Scientist: The target is the XisI protein from Phaeodactylibacter: MDKIARYSHYITTLLNRYAQEPVANQEGVGYQVVYDLKSHHYLLLRLGWTEDAYIHYCTIHLDIIDEKIWLQQNNSDLLIADELVGMGVDRNDIIMGTDPAYIRNPSDFAAA

The starting design is a 69-residue minibinder: SPDDRFAVAAAYDVVEEERGKGKGKADVLDAVIVTFKNSDNPILRNLSNDETVGHFQQAVAEYERDLAQ

In silico complex, binder last:
């Protein structure tokens, strides 16, 4: 299985697992996964009706871009990057997409 | 903007209260959304969920910085 296929498998395994978690005290609210397997976009959405308000937002958003996993959004306490490394992702292939580029670039590469 | 600062401050109050109860980040965000949608203030009530997520993210960042001091 090539690298992108392995990373896609790790991501979907992880998000499918989280999508099965019940939302305590909010029976109308749940998780839903949405995957674009061609362009490599992977979303865990949280949605549904509470008593008084409609909930709909992205809890976790991962992309595969140029053989790297971009953590574009995490509105949870889950340690997504650490989980992916534990599954077998090279930590140098994980990009914190929520960080501005000047932080990522100096931190990701050693100066010569 | 003053409206953005007001929304972030309102989100911060919910974050502080709900995190103090030990609620997880996603549950706290739900509480912020519910609070805004039920607010008497139209600045908060008329925000979309996505706009509220933005204010929440800033409020959480501020809260975590305050805790780390």
């Amino acid at each position: 299985m090539d690298k992108i296929a392995r990373y896609s498998h790790y991501i979907t395994t992880l998000l499918n697992r989280y999508a099965q978690e019940p939302v305590a005290n909010q029976e109308g609210v749940g998780y839903q996964v949405v995957y674009d397997l061609k362009s490599h976009h992977y979303l865990l959405l949280r949605l549904g009706w509470t008593e008084d308000a409609y909930i709909h937002y992205c809890t976790i958003h991962l992309d595969i871009i140029d053989e790297k996993i971009w953590l574009q959004q995490n509105n949870s306490d889950l340690l997504i990057a650490d989980e992916l490394v534990g599954m077998g992702v090279d930590r140098n292939d994980i990009i914190m997409g929520t960080d501005p580029a000047y932080i990522r670039n100096p931190s990701d590469f050693a100066a010569a | 903007s003053p409206d953005d600062r007001f929304a972030v401050a309102a989100a911060y109050d919910v974050v502080e209260e709900e995190r103090g109860k030990g609620k997880g980040k996603a549950d706290v965000l739900d509480a912020v959304i519910v609070t805004f949608k039920n607010s008497d203030n139209p600045i908060l009530r008329n925000l979309s969920n996505d706009e509220t997520v933005g204010h929440f993210q800033q409020a959480v960042a501020e809260y975590e910085r305050d805790l780390a001091q």

How does it sit?

Colleague: Every structure and outcome here is computed, and none of these binders has been made or measured. The binder's second helix lies across target strand residues R46, I55 and Y57. Its fourth helix hydrogen-bonds to the backbone of target Y54 and H56, and to Q73 and N75. From the first helix, binder R19 forms a salt bridge with target D77.

Scientist: Binder D27, in the second helix, forms a salt bridge with target R46. What does D27E do?

Colleague: It ranks far worse, and the variant has no reliable modelled pose. Glutamate keeps the charge but adds a carbon, so the extra reach may fit poorly here.

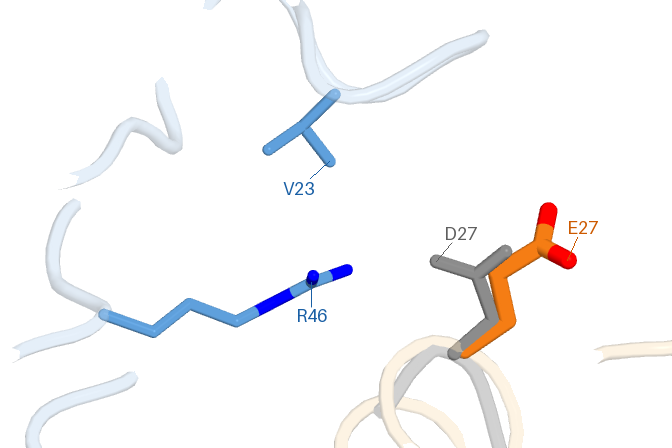
D27E overlaid on the earlier pose near target V23 and R46, with old side chains gray, new ones orange and target residues blue. In every panel, a dashed line is a polar contact in that particular model; the text goes by what most predictions agree on, which may be fewer bonds.

Scientist: Binder Q57, in the fourth helix, hydrogen-bonds to target Q73 and N75. And Q57M?

Colleague: That is predicted to weaken binding greatly. Methionine finds no lasting contact, although binder K37 gains a hydrogen bond to the target Y54 backbone. The two target amides probably need a polar partner.

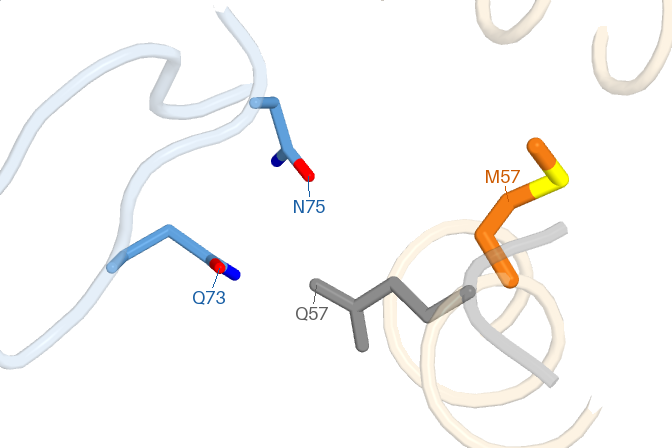
Q57M with target Q73 and N75.

Scientist: In the second helix, binder A26 rests against target R46 and hydrogen-bonds through its backbone to Y57, while binder L29 lies against Y57 and N75. How does A26E/L29R fare?

Colleague: It is computed to be highly unfavorable, and its placement is uncertain. Putting charges at two nonpolar contacts may be costly, but neither replacement can be blamed individually.

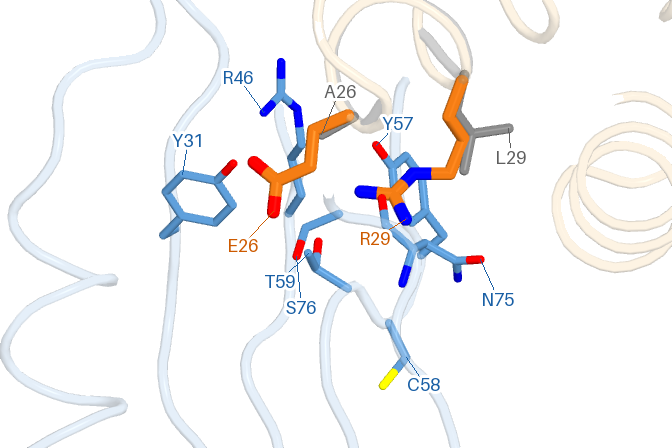
A26E/L29R overlaid on the earlier pose, with target residues including R46, Y57 and N75.

Scientist: Binder F6, in the first helix, has no consistent target contact. Binder N49, in the fourth, hydrogen-bonds to the backbone of target Y54 and H56. What about F6L/N49Q?

Colleague: It ranks better and becomes the best design so far. L6 makes no consistent contact either, and Q49 keeps both backbone partners with its longer amide side chain. The contacts don't explain the gain or say which replacement provides it.

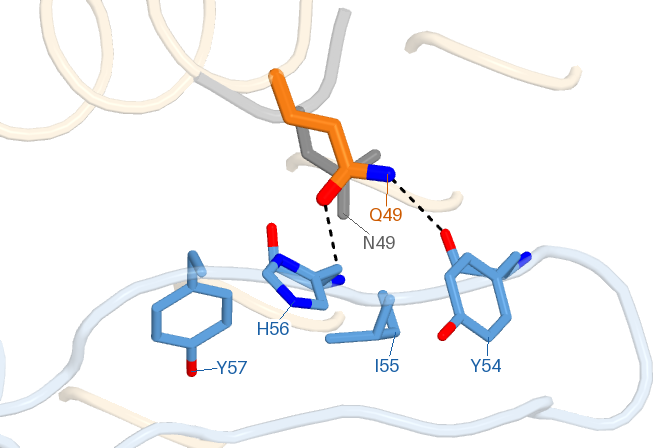
N49Q with target Y54, I55, H56 and Y57.

Scientist: Binder K37, in the second helix, leans on target A53. What happens with K37E?

Colleague: Predicted binding weakens sharply. Glutamate only grazes target A53 and Y54. It has less hydrocarbon to pack than lysine, and its negative charge may be unwelcome near target D52.

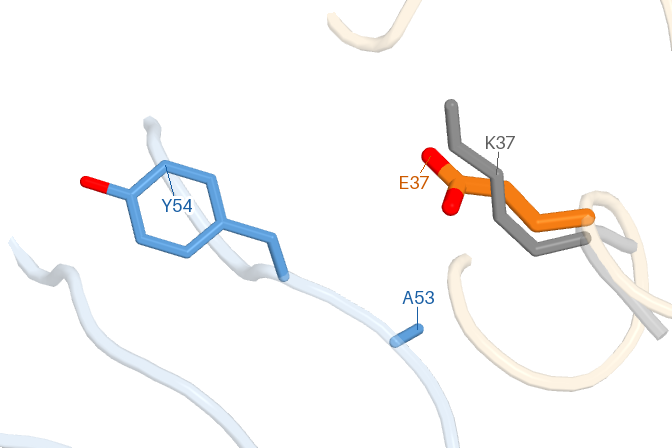
K37E with target A53 and Y54.

Scientist: R19E/Q57K changes the binder's salt bridge to target D77 and its hydrogen bonds to Q73 and N75. How does it rank?

Colleague: Far worse. E19 has no stable contact, and K57 bonds to Q73 alone. An acid cannot replace arginine as a partner for D77, and lysine only donates hydrogen bonds where glutamine also accepts them. Either loss could matter.

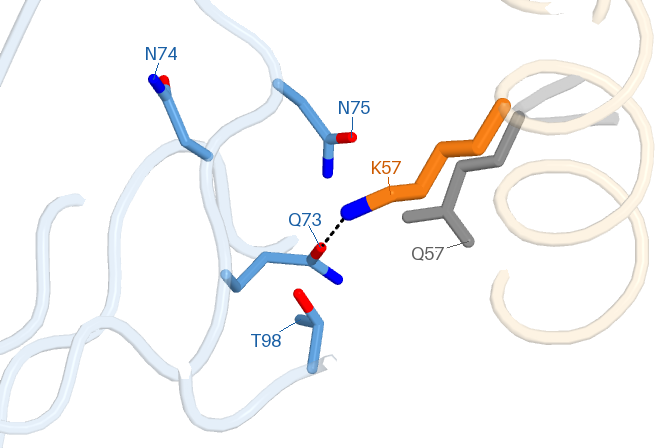
Q57K with target Q73, N74, N75 and T98.

Scientist: Binder L29 lies against target Y57 and N75. What does L29F give?

Colleague: It ranks worse. Phenylalanine touches the same two residues, so the partners alone offer no explanation. A flat ring may fit this surface less well than branched leucine.

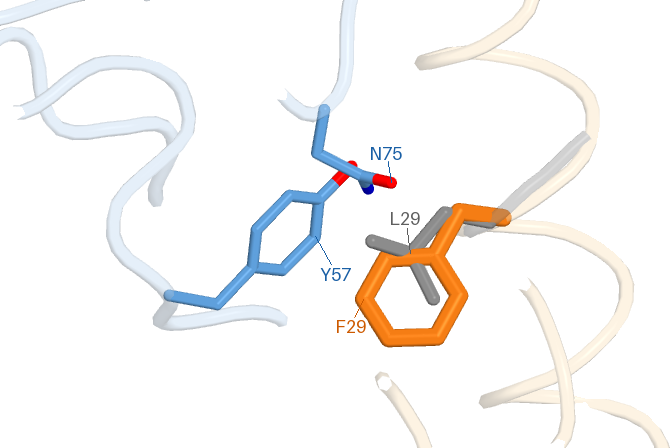
L29F with target Y57 and N75.

Scientist: Binder A26 touches target R46, with its backbone bonded to Y57. What about A26V?

Colleague: This is predicted to strengthen binding, and it joins F6L/N49Q in the best design so far. Valine keeps both contacts and also reaches target S76, probably filling space that alanine leaves empty. Binder D27 loses its salt bridge to R46, so that bridge appears dispensable in this design.

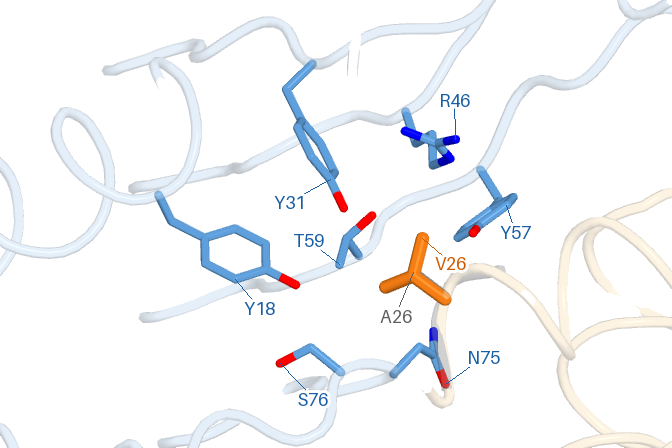
A26V with target residues including R46, Y57 and S76.

Scientist: Binder V53, in the fourth helix, sits against target Y57. And V53N?

Colleague: The replacement is computed to be strongly unfavorable. Asparagine hydrogen-bonds to target N75, and binder Q49 gains contact with H56, but position 53 no longer packs against Y57. Nonpolar cover for that ring seems worth more than the new bond.

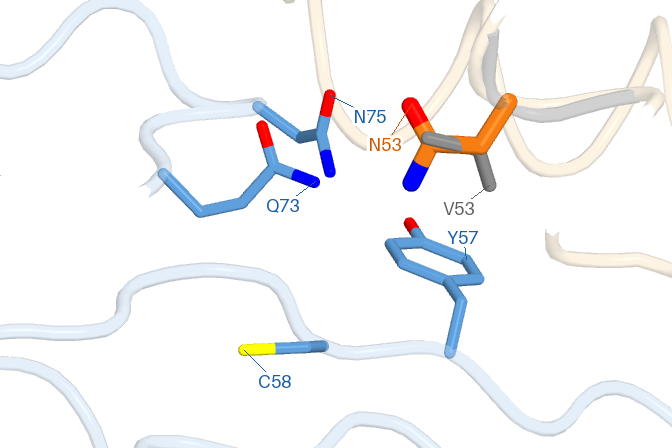
V53N with target Y57, C58, Q73 and N75.

Scientist: Binder V26 contacts target R46, S76 and Y57. Binder Q49 bonds to the Y54 and H56 backbone and, in this design, also touches I55. What does reverting both, V26A/Q49N, do?

Colleague: It ranks much worse. Alanine loses S76, N49 retains only the H56 bond, and binder D30 stops packing against R46. The D27 salt bridge returns and binder V34 touches target D52, evidently without compensating. Lost packing at 26 would fit the A26V result, though two positions change here.

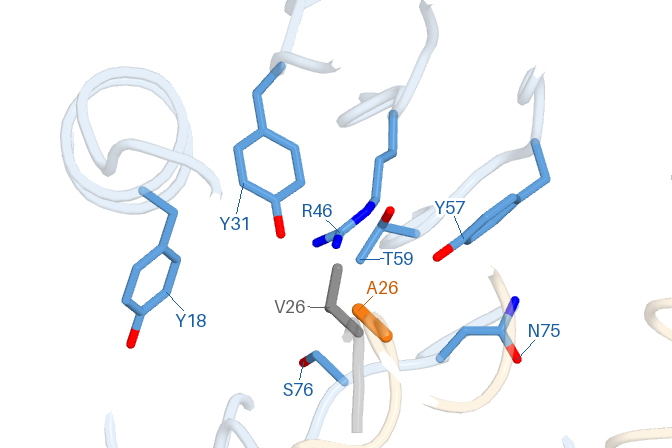
V26A with target residues including R46, Y57 and S76.

Scientist: Binder V26 and L29 both contact target Y57, and between them R46, N75 and S76. How does V26Y/L29T do?

Colleague: It is predicted to weaken binding substantially. Tyrosine hydrogen-bonds to target E21 and lies against V23, A24, Y31 and R46, while threonine only brushes Y57. Elsewhere, binder R19 loses D77, binder K25 swaps its backbone bond to D77 for a salt bridge, and binder D50 bonds to the target C58 backbone. This suggests a shifted binder with a poorer hold on Y57, which either replacement could cause.

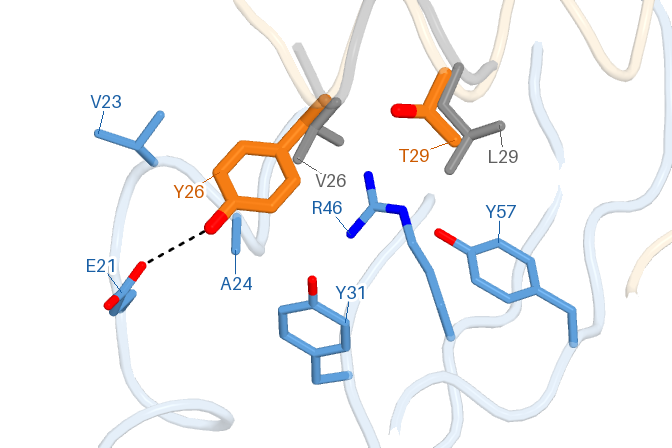
V26Y/L29T with the old binder overlaid on the new pose, near target E21, V23, A24, Y31, R46 and Y57.

Scientist: Binder R19 pairs with target D77, and L29 covers Y57 and N75. What about R19K/L29N?

Colleague: The pair ranks far worse, with no dependable pose to inspect. Lysine keeps the charge with less reach, and asparagine puts a polar group at a nonpolar contact. Their effects can't be separated.

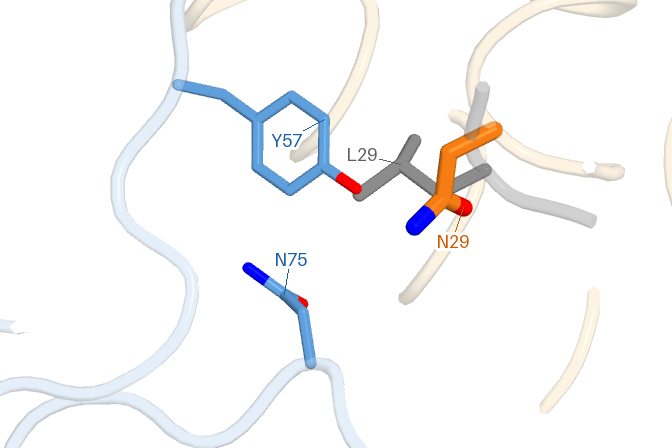
L29N overlaid on the earlier pose, with target Y57 and N75.

Scientist: And L29M, at that same contact with target Y57 and N75?

Colleague: It is computed to be unfavorable. Methionine keeps Y57 but loses N75. Since phenylalanine also ranks below leucine, shape probably matters here as well as hydrophobicity.

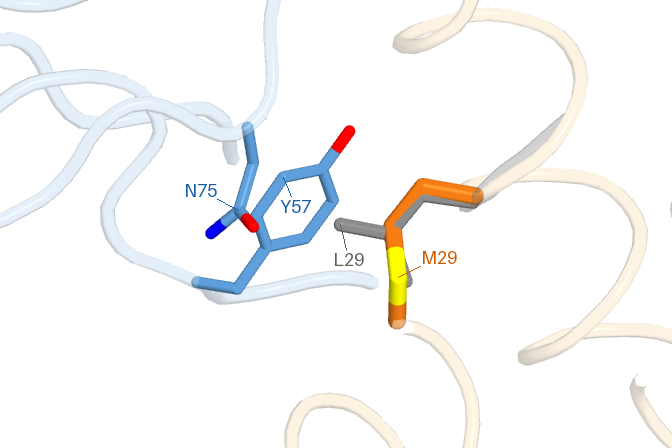
L29M with target Y57 and N75.

Scientist: Binder N38, in the second helix, just grazes target D52, and binder F56, in the fourth, just grazes N75. What does N38L/F56W do?

Colleague: Predicted binding is much weaker, and the variant has no trustworthy placement. Such light contacts explain little. Leucine could be a poor neighbor for an acid, or tryptophan could be too bulky.

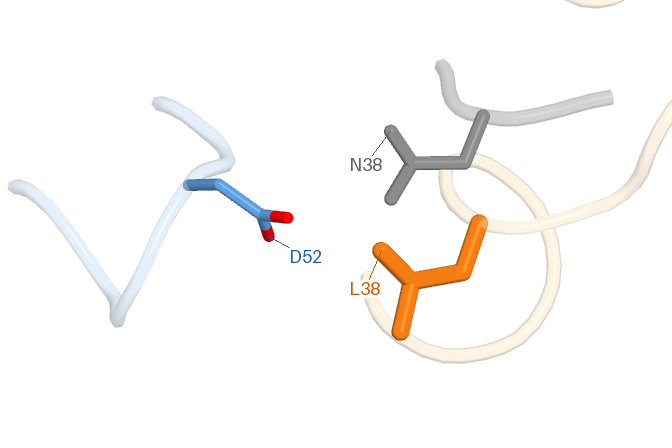
N38L with target D52.

Scientist: What about N38Q by itself, at that light contact with target D52?

Colleague: It ranks about the same, so N38 stays. Glutamine packs against D52, but a closer contact at this edge appears to add little.

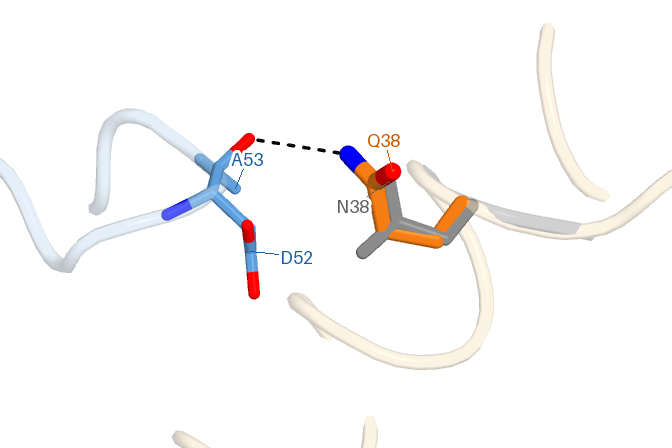
N38Q with target D52 and A53.

Scientist: Binder Q49 bonds to the target Y54 and H56 backbone and touches I55. What does Q49N do alone?

Colleague: Predicted binding is essentially unchanged, and Q49 stays. Asparagine keeps both bonds and packs against H56 instead of I55, while binder N38 gains a hydrogen bond to target D52. Either amide seems to serve, which points to V26A as the main cost in V26A/Q49N. It also leaves open whether F6L supplies the gain in F6L/N49Q.

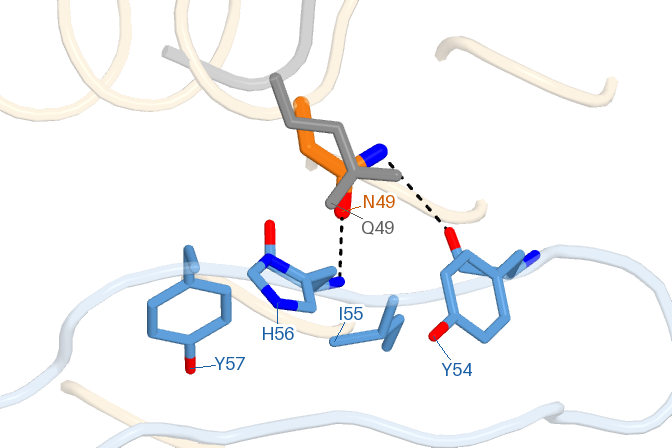
Q49N with target Y54, I55, H56 and Y57.

Scientist: Binder K25, in the second helix, lies along target N75 and S76, with a backbone hydrogen bond to D77. How does K25Y fare?

Colleague: It ranks far worse. Tyrosine keeps those contacts and adds packing against D77, so they don't account for the drop. Losing a flexible, positively charged side chain beside that acid is one possible reason.

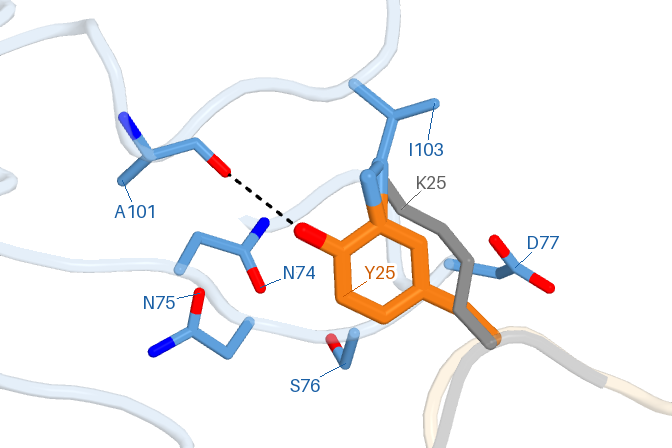
K25Y with the old binder overlaid on the new pose, near target residues including N75, S76 and D77.

Scientist: Which design is best overall?

Colleague: The one carrying F6L/A26V/N49Q. It ranks far better than the start, and its interface is predicted with confidence.

Its sequence is: SPDDRLAVAAAYDVVEEERGKGKGKVDVLDAVIVTFKNSDNPILRNLSQDETVGHFQQAVAEYERDLAQ

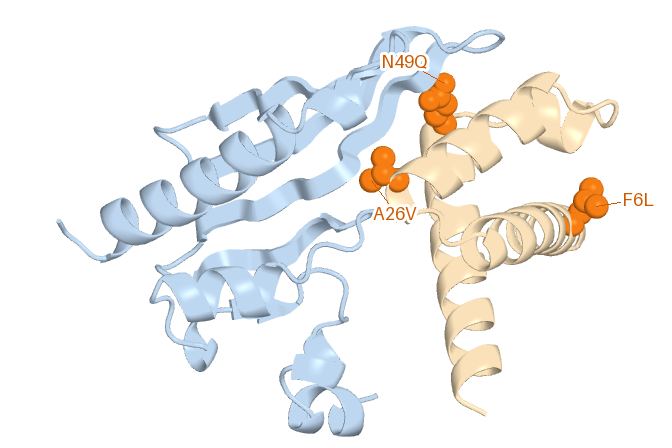
The final complex, with the target pale blue, the binder pale orange and the side chains that differ from the start as orange spheres.

Scientist: What does this target want from a binder?

Colleague: The predictions favor well-fitted nonpolar side chains around target Y57: valine at binder 26, which also reaches R46 and S76, leucine at 29 and valine at 53. Binder I33 packs against I55 and Y57, and D30 links R46 and Y57, though neither is varied here.

Around that center, they favor an amide of either length at binder 49 for the Y54 and H56 backbone, and glutamine at 57 for Q73 and N75. Lysine is preferred at 25 and 37, both near acidic target residues. Arginine at 19 supplies the bridge to D77, although it is only ever replaced alongside another residue. Position 38 accepts either amide.

They disfavor glutamate at binder 27 or 37, tyrosine at 25, methionine at 57, phenylalanine or methionine at 29, and trading the Y57 packing at 53 for a hydrogen bond. Added contacts alone are a poor guide, since several variants gain them and still rank worse.